# Nanobody replacements against an archease domain-containing protein

The target is a bacterial archease domain-containing protein.

Target sequence: MTARPGAGHRSVAHTADLRIEAWAPTRQRCIAEAVHGMVDSFADAQLPSPDTTVECAVAGERDEDLLVGVLDEVIYRMETRGELPVATEVSPTAKGVRVRFRMVDSAAVVSTGSVPKAVSLHELRIAPHADGWSCSVTIDV

Starting nanobody, numbered sequentially along its chain: QLQLVESGGGLVQAGGSMRLSCAASRNIIFFDMGWHRQAPGKQRELVAKINDRGPIYADSVKGRFTISRDNTKNTVYLQMNSLKVEDTAVYYCAAQGLFSGKTYWGQGTQVTVSS

Predicted structure:
Amino acid sequence: MTARPGAGHRSVAHTADLRIEAWAPTRQRCIAEAVHGMVDSFADAQLPSPDTTVECAVAGERDEDLLVGVLDEVIYRMETRGELPVATEVSPTAKGVRVRFRMVDSAAVVSTGSVPKAVSLHELRIAPHADGWSCSVTIDV
Amino acid sequence: QLQLVESGGGLVQAGGSMRLSCAASRNIIFFDMGWHRQAPGKQRELVAKINDRGPIYADSVKGRFTISRDNTKNTVYLQMNSLKVEDTAVYYCAAQGLFSGKTYWGQGTQVTVSS
């Protein structure tokens, strides 16, 4: 059995930046795992709390553009709305992806690391392989 | 939308001390927080800024002022010691978004140093 890596993520130290590596059976789940890898790197968001559902569209021709666009949306909403995703669902569309976030107020979250400032384009990768998808992205902190 | 409320200003004699507070309406971990001031007839100037790497001070206040933050209270402080008449100004709390670079300003609190 060529077992798949199911879904997962981790953070890897990288100089003054944070590296997120994520993997999943599909591109859309891989993007979702990258979102949670970024959030988990600085926040413990497993509190039972009211959440809200937010949907947005991210357009792009390249898978890398979709990954960056989704991560940028999360960082944008953290700053402008003070909210963090605790669950992420990504669906393909004709022009890119649609993202559904379940968001909680960041006031209820314990900070455990450096806060993301930007997604770096250096060494950015998201690609399929025989057993699923994987990605690597550097986050300026 | 982020709101900032300053407090702690007032009248103080030269040589005295005063602490300013800035309460934020949302979690300040997403922002670089700072204090600026504007004296009568002058431009607004940076006094102190604090981020994850620590504080930065204007030369005119180094050694006399200390900025600190309490993320659990969403509050930033400016401890001002050895105050001079030249420190008289309206003091503004500022929050600069880490992602957008946009700056949010408080309403200001008056500090008056008398000789």

All structures and binding effects here are computed predictions that only experiments could confirm.

## Hydrophobic side chains in CDR1 and CDR3

Q: Should a candidate carrying I29K and F31Y bind worse than the starting nanobody, our first reference?

A: Yes, it is predicted to bind worse. In the reference, binder I29 rests against target V115 and binder F31 against target E79, while the candidate has no reliable modelled pose. A charge beside valine may be costly, but the two replacements cannot be judged separately.

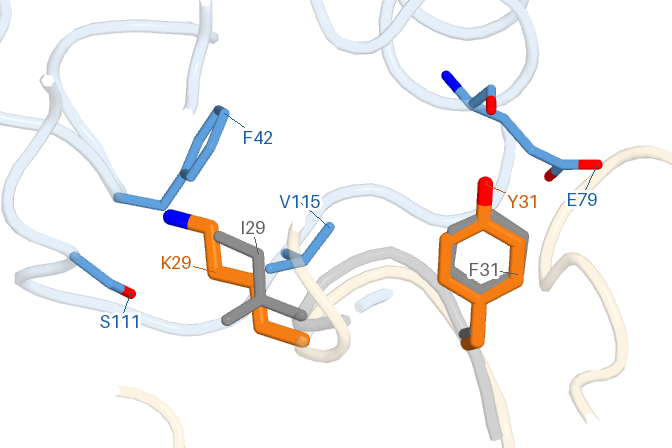
I29K and F31Y laid onto the reference pose, with old side chains gray, new ones orange, and target F42, E79, S111 and V115 blue. In every panel, a dashed line is a polar contact in that particular model; the text counts only contacts that most of the models share.

Q: How would you describe the predicted impact of L98I on binding?

A: Negative, most likely. Binder L98, in CDR3, touches target V115 and K117 and hydrogen-bonds through its backbone to target E79. The candidate cannot be placed with confidence. Isoleucine branches closer to the backbone, which may disturb this arrangement.

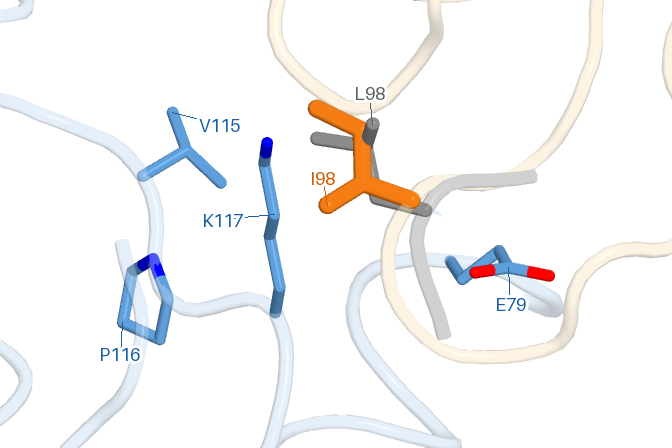
L98I laid onto the reference pose, with target E79, V115, P116 and K117.

Q: Which label fits the prediction for F99L: beneficial, detrimental or neutral?

A: Detrimental. The ring of binder F99, in CDR3, lies against the target's helical residues D72, I75 and Y76. No dependable pose emerges with leucine, which probably covers this surface less well than a flat aromatic ring.

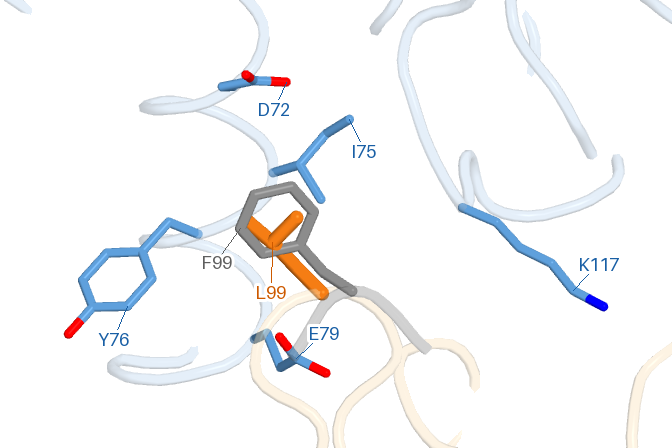
F99L with target D72, I75, Y76 and E79.

Q: Is F30P expected to be a favourable change for binding?

A: No, unfavourable. Binder F30, in CDR1, nestles among target F42, M78, S106 and V115, a largely hydrophobic patch. The candidate's placement is uncertain, but proline removes the aromatic ring and constrains the backbone, and either could hurt.

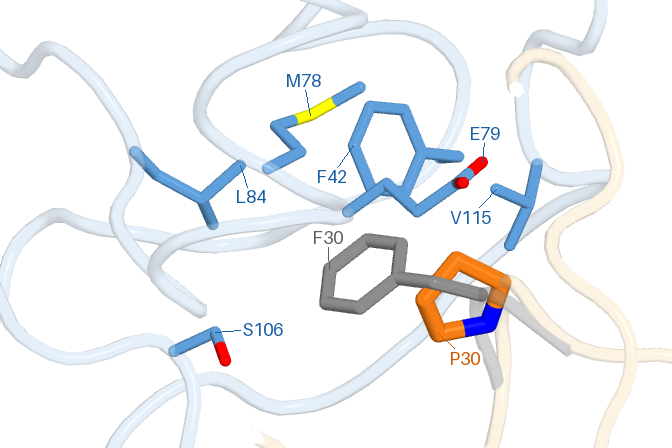
F30P overlaid on the reference pose, with target F42, M78, S106 and V115.

Q: Does F30V leave the predicted affinity intact?

A: No, predicted affinity drops. Valine is hydrophobic but probably too short to span the patch from target F42 to V115 as phenylalanine does. There is no trustworthy pose to confirm this.

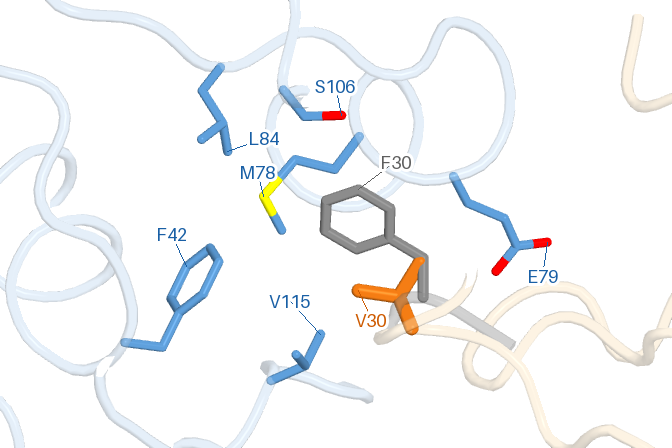
F30V overlaid on the reference pose, with target F42, M78, S106 and V115.

Q: What is the expected binding outcome of F30L together with G97A?

A: Probably diminished binding. The binder gives up its ring at position 30 and gains a methyl group at CDR3 position 97, where glycine only grazes target E79. The resulting pose is unresolved, and either replacement could be responsible.

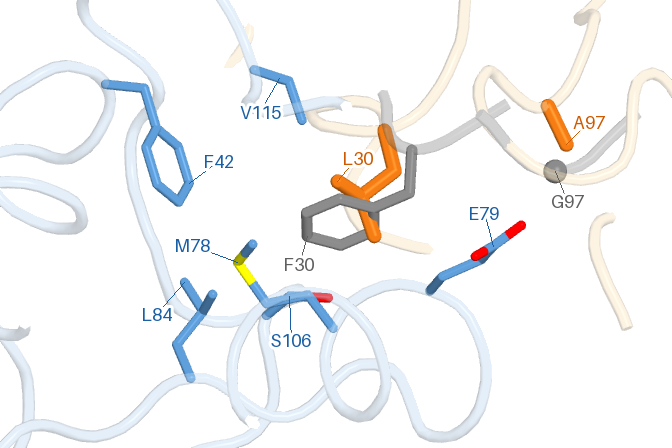
F30L and G97A with target F42, M78, E79 and V115.

## Loop positions flanking the hydrophobic contacts

Q: Should the G97S candidate bind worse than the reference?

A: Yes, it is predicted to bind worse. The marginal contact between binder G97 and target E79 does not explain this, and serine yields no reliable pose. The loop may need glycine's flexibility or small size.

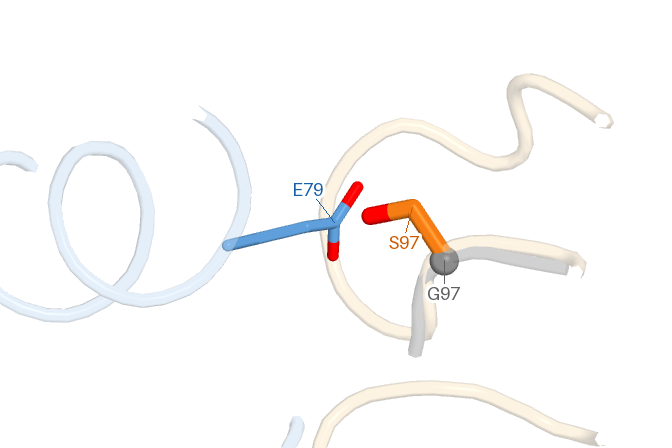
G97S laid onto the reference pose, with target E79.

Q: What impact is N27H predicted to have on binding?

A: Negative, most likely. Binder N27, in CDR1, hydrogen-bonds to the backbone of target S106. Histidine's contacts are uncertain, but its bulkier ring may not reproduce the geometry of the small amide.

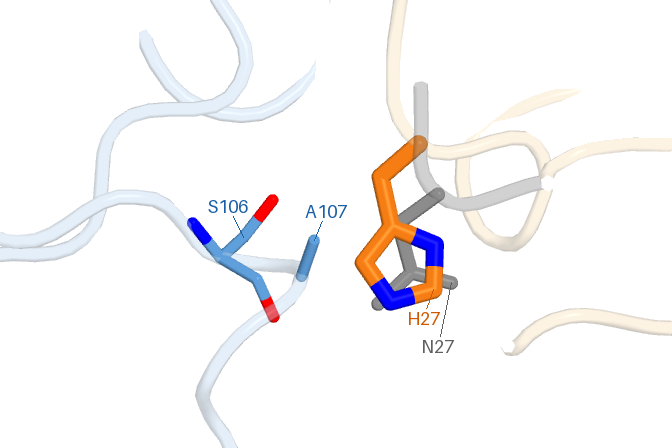
N27H with target S106 and A107.

Q: Is F99L combined with K102R predicted to be beneficial, detrimental or neutral?

A: Detrimental. Binder K102, in CDR3, has no lasting target contact, and the candidate cannot be confidently positioned. Losing the ring against target I75 and Y76 is a plausible cause, since F99L also fares worse alone. The effect of K102R remains unknown.

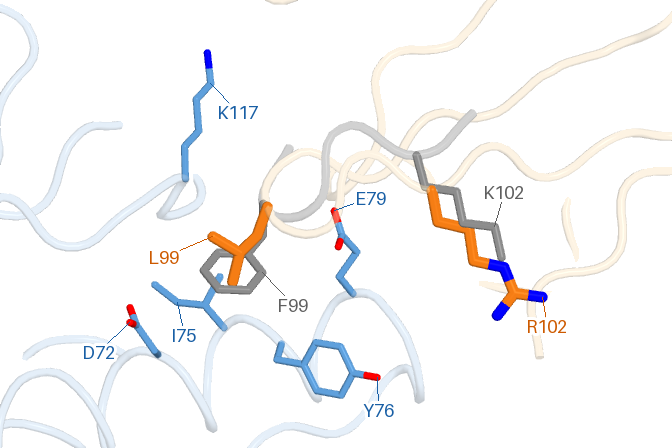
F99L and K102R with target D72, I75, Y76 and E79.

Q: Could you say whether R26Q is a favourable change for binding?

A: Yes, it is predicted to be favourable, and this candidate becomes the reference. Binder R26, in CDR1, only brushes target E79, T80, R81 and G82. Glutamine hydrogen-bonds to the backbone of target E79 and sits against G82, while binder N27 gains a bond to the backbone of target V109. Removing a positive charge near target R81 may also help.

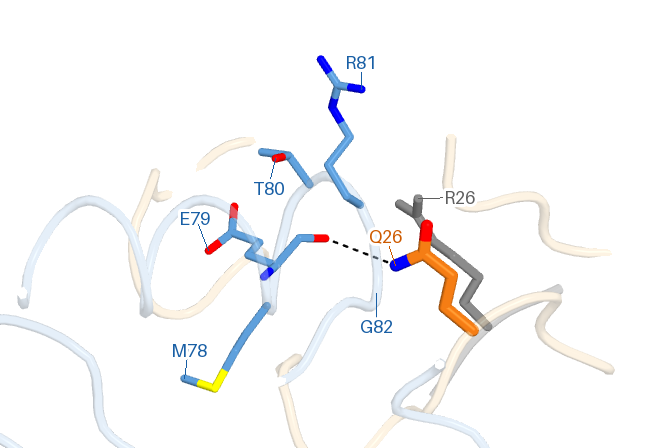
R26Q with target E79, T80, R81 and G82.

Q: Does N27Y preserve the binder's predicted affinity?

A: No, predicted affinity drops sharply. In this reference, binder N27 bonds to the backbones of target S106 and V109 and also leans on S106. Tyrosine gives no credible pose. As with histidine, a ring probably fits poorly where a compact amide approaches the target's main chain.

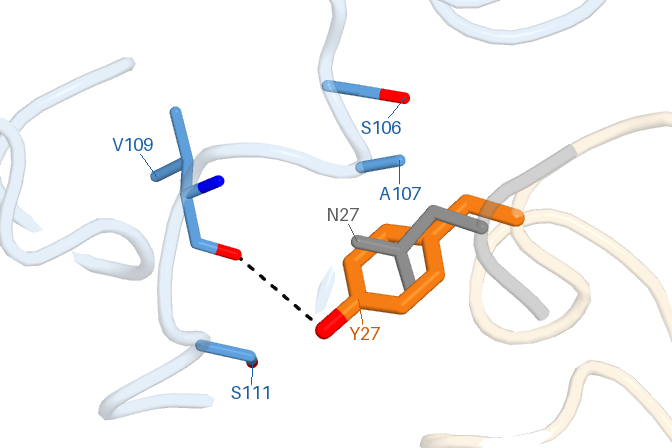
N27Y with target S106, A107, V109 and S111.

## Along the target helix and the neighbouring patch

Q: What binding outcome is expected from Q26L together with F99W?

A: Probably improved binding, and both replacements pass into the new reference. Binder W99 keeps phenylalanine's contacts with target I75 and Y76 and its backbone bond to E79, adding packing against E79 and a hydrogen bond to D72. Binder L26 loses glutamine's bond and only skims the target, while binder R53 comes near the like-charged target K117. Tryptophan's broader ring and NH donor could explain the gain, though neither replacement is tested alone.

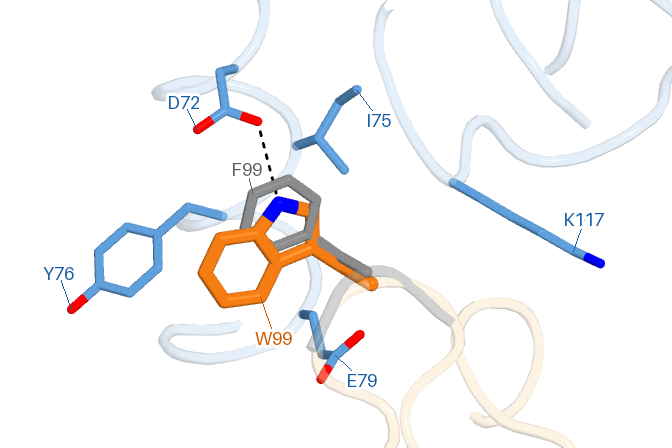
F99W with target D72, I75, Y76 and E79.

Q: Should the F30W candidate bind worse than the reference?

A: Yes, weaker binding is predicted. Tryptophan still touches target F42, M78 and V115 but trades S106 for E79 and P116. Binder N27 loses its bond to target V109, and binder I29 its contact with target S111. The larger ring seems to displace CDR1, a cost that separating binder R53 from target K117 does not offset.

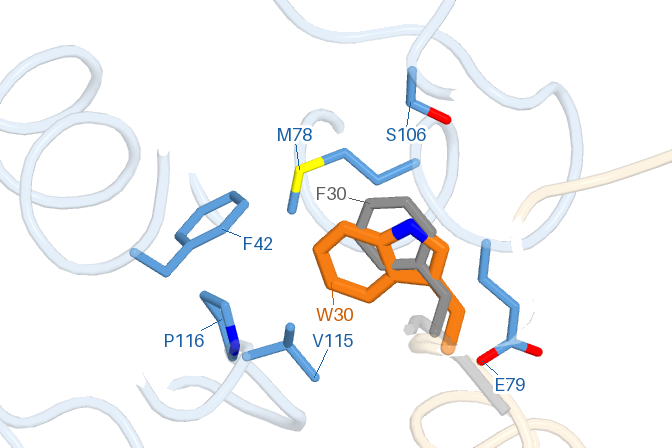
F30W with target F42, M78, E79, S106, V115 and P116.

Q: How would you describe the expected impact of F30N?

A: Strongly negative, most likely. A small polar amide replaces the binder ring that meets target F42, M78 and V115, and no convincing pose results. These nonpolar side chains presumably offer asparagine little in return for shedding its water.

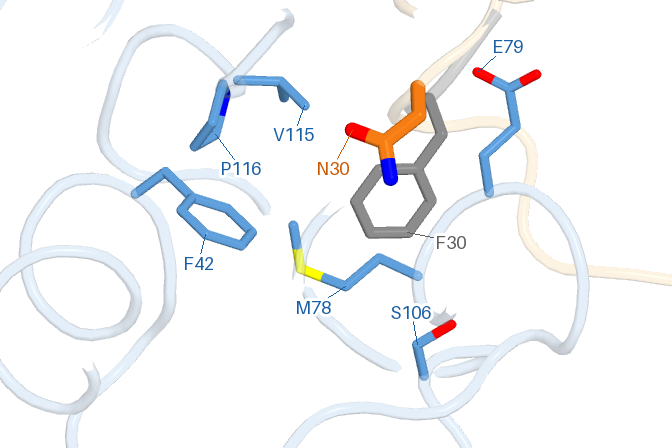
F30N laid onto the reference pose, with target F42, M78, S106 and V115.

Q: Which label suits the prediction for L26I: beneficial, detrimental or neutral?

A: Beneficial, so this candidate becomes the reference. Where binder L26 hardly reaches the target, isoleucine settles against target T80, R81 and G82. Branching near the backbone may suit this spot, where helix gives way to loop. The like-charge approach of binder R53 to target K117 also disappears.

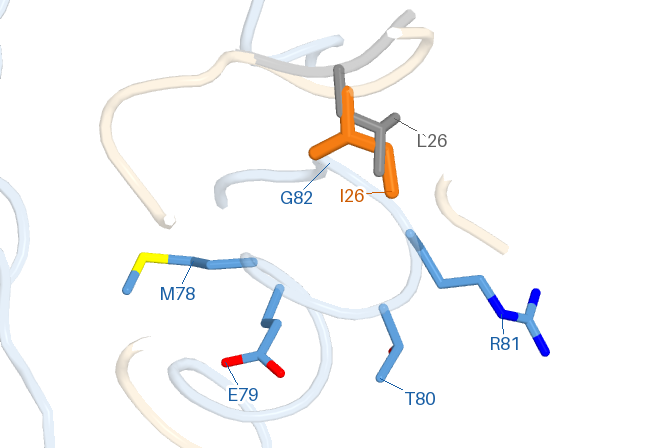
L26I with target E79, T80, R81 and G82.

Q: Is S100A predicted to be favourable for binding?

A: No, highly unfavourable. Binder S100, in CDR3, hydrogen-bonds to target E79 through both its backbone and its side chain. Alanine lacks the hydroxyl and leaves the pose in doubt, suggesting that this bond to the carboxylate helps anchor the loop.

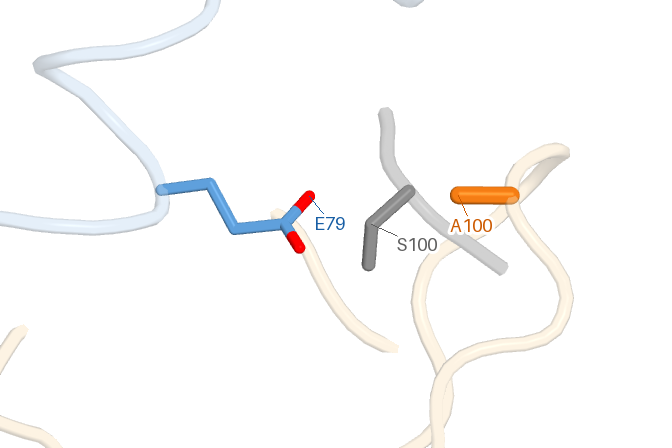
S100A overlaid on the reference pose, with target E79.

Q: Does F30L on its own leave the predicted affinity intact?

A: No, predicted affinity falls steeply. Leucine keeps contact with target M78 and V115 but not F42 or S106. Binder I26 also loses target T80 and R81, and binder I29 loses target V115. A new hydrogen bond from binder Y104 to target E79 does not compensate. The phenyl ring apparently helps seat the whole of CDR1.

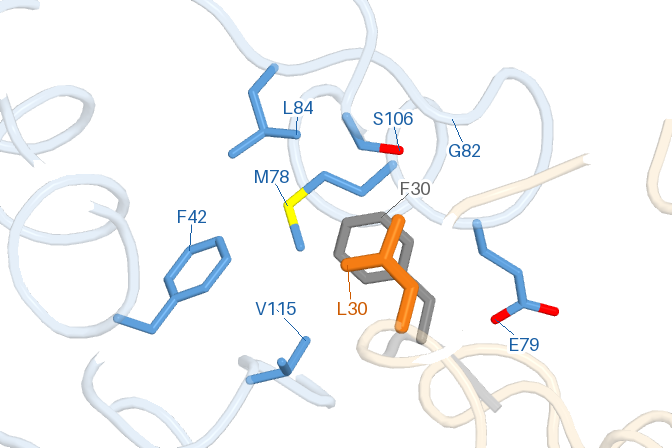
F30L with target F42, M78, S106 and V115.

## The base of CDR3

Q: What is the expected binding outcome of Q96E?

A: Probably unchanged binding, so the reference keeps Q96. Neither glutamine nor glutamate at this binder position makes a persistent target contact, which may be why the added charge matters little.

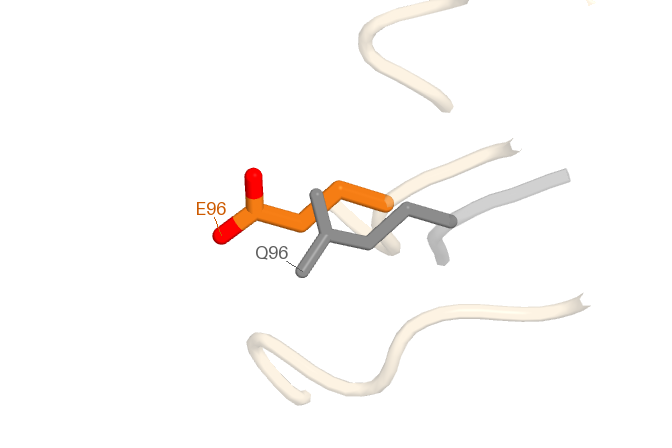
Q96E, with no target residue near enough to be drawn.

## What this target wants from a binder

The best design of the series differs from the start by R26I and F99W. It is predicted to bind far better than the starting nanobody, with moderate confidence in the modelled interface.

Final sequence: QLQLVESGGGLVQAGGSMRLSCAASINIIFFDMGWHRQAPGKQRELVAKINDRGPIYADSVKGRFTISRDNTKNTVYLQMNSLKVEDTAVYYCAAQGLWSGKTYWGQGTQVTVSS

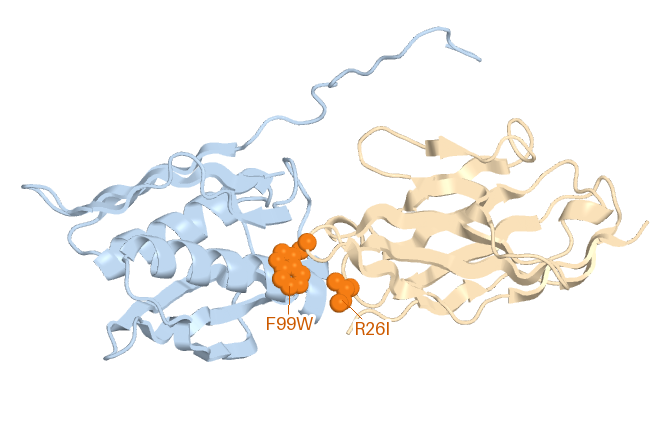
The whole final complex, with the target pale blue, the binder pale orange, and the changed side chains I26 and W99 as orange spheres.

In CDR1, the predictions favour phenylalanine at position 30, against target F42, M78, S106 and V115. They also favour a compact asparagine at 27 to bond with the backbone of target S106, and isoleucine at 26 to meet target T80, R81 and G82. Binder I29 and F31 add packing, although they are only ever replaced together.

In CDR3, the modelled interface centres on target E79, which bonds to the backbones of binder L98, W99 and S100 and to the serine hydroxyl. The preferred binder side chains are leucine at 98, serine at 100 and tryptophan at 99, whose ring covers target I75 and Y76 while bonding to D72.

The predictions argue against smaller, larger or polar substitutes for binder F30, rings at 27, leucine at 99 and loss of the hydroxyl at 100. Even modest replacements such as G97S and L98I are disfavoured. Shape appears to matter as much as hydrophobicity, since the same exchange of leucine for isoleucine improves predicted binding at position 26 and weakens it at 98.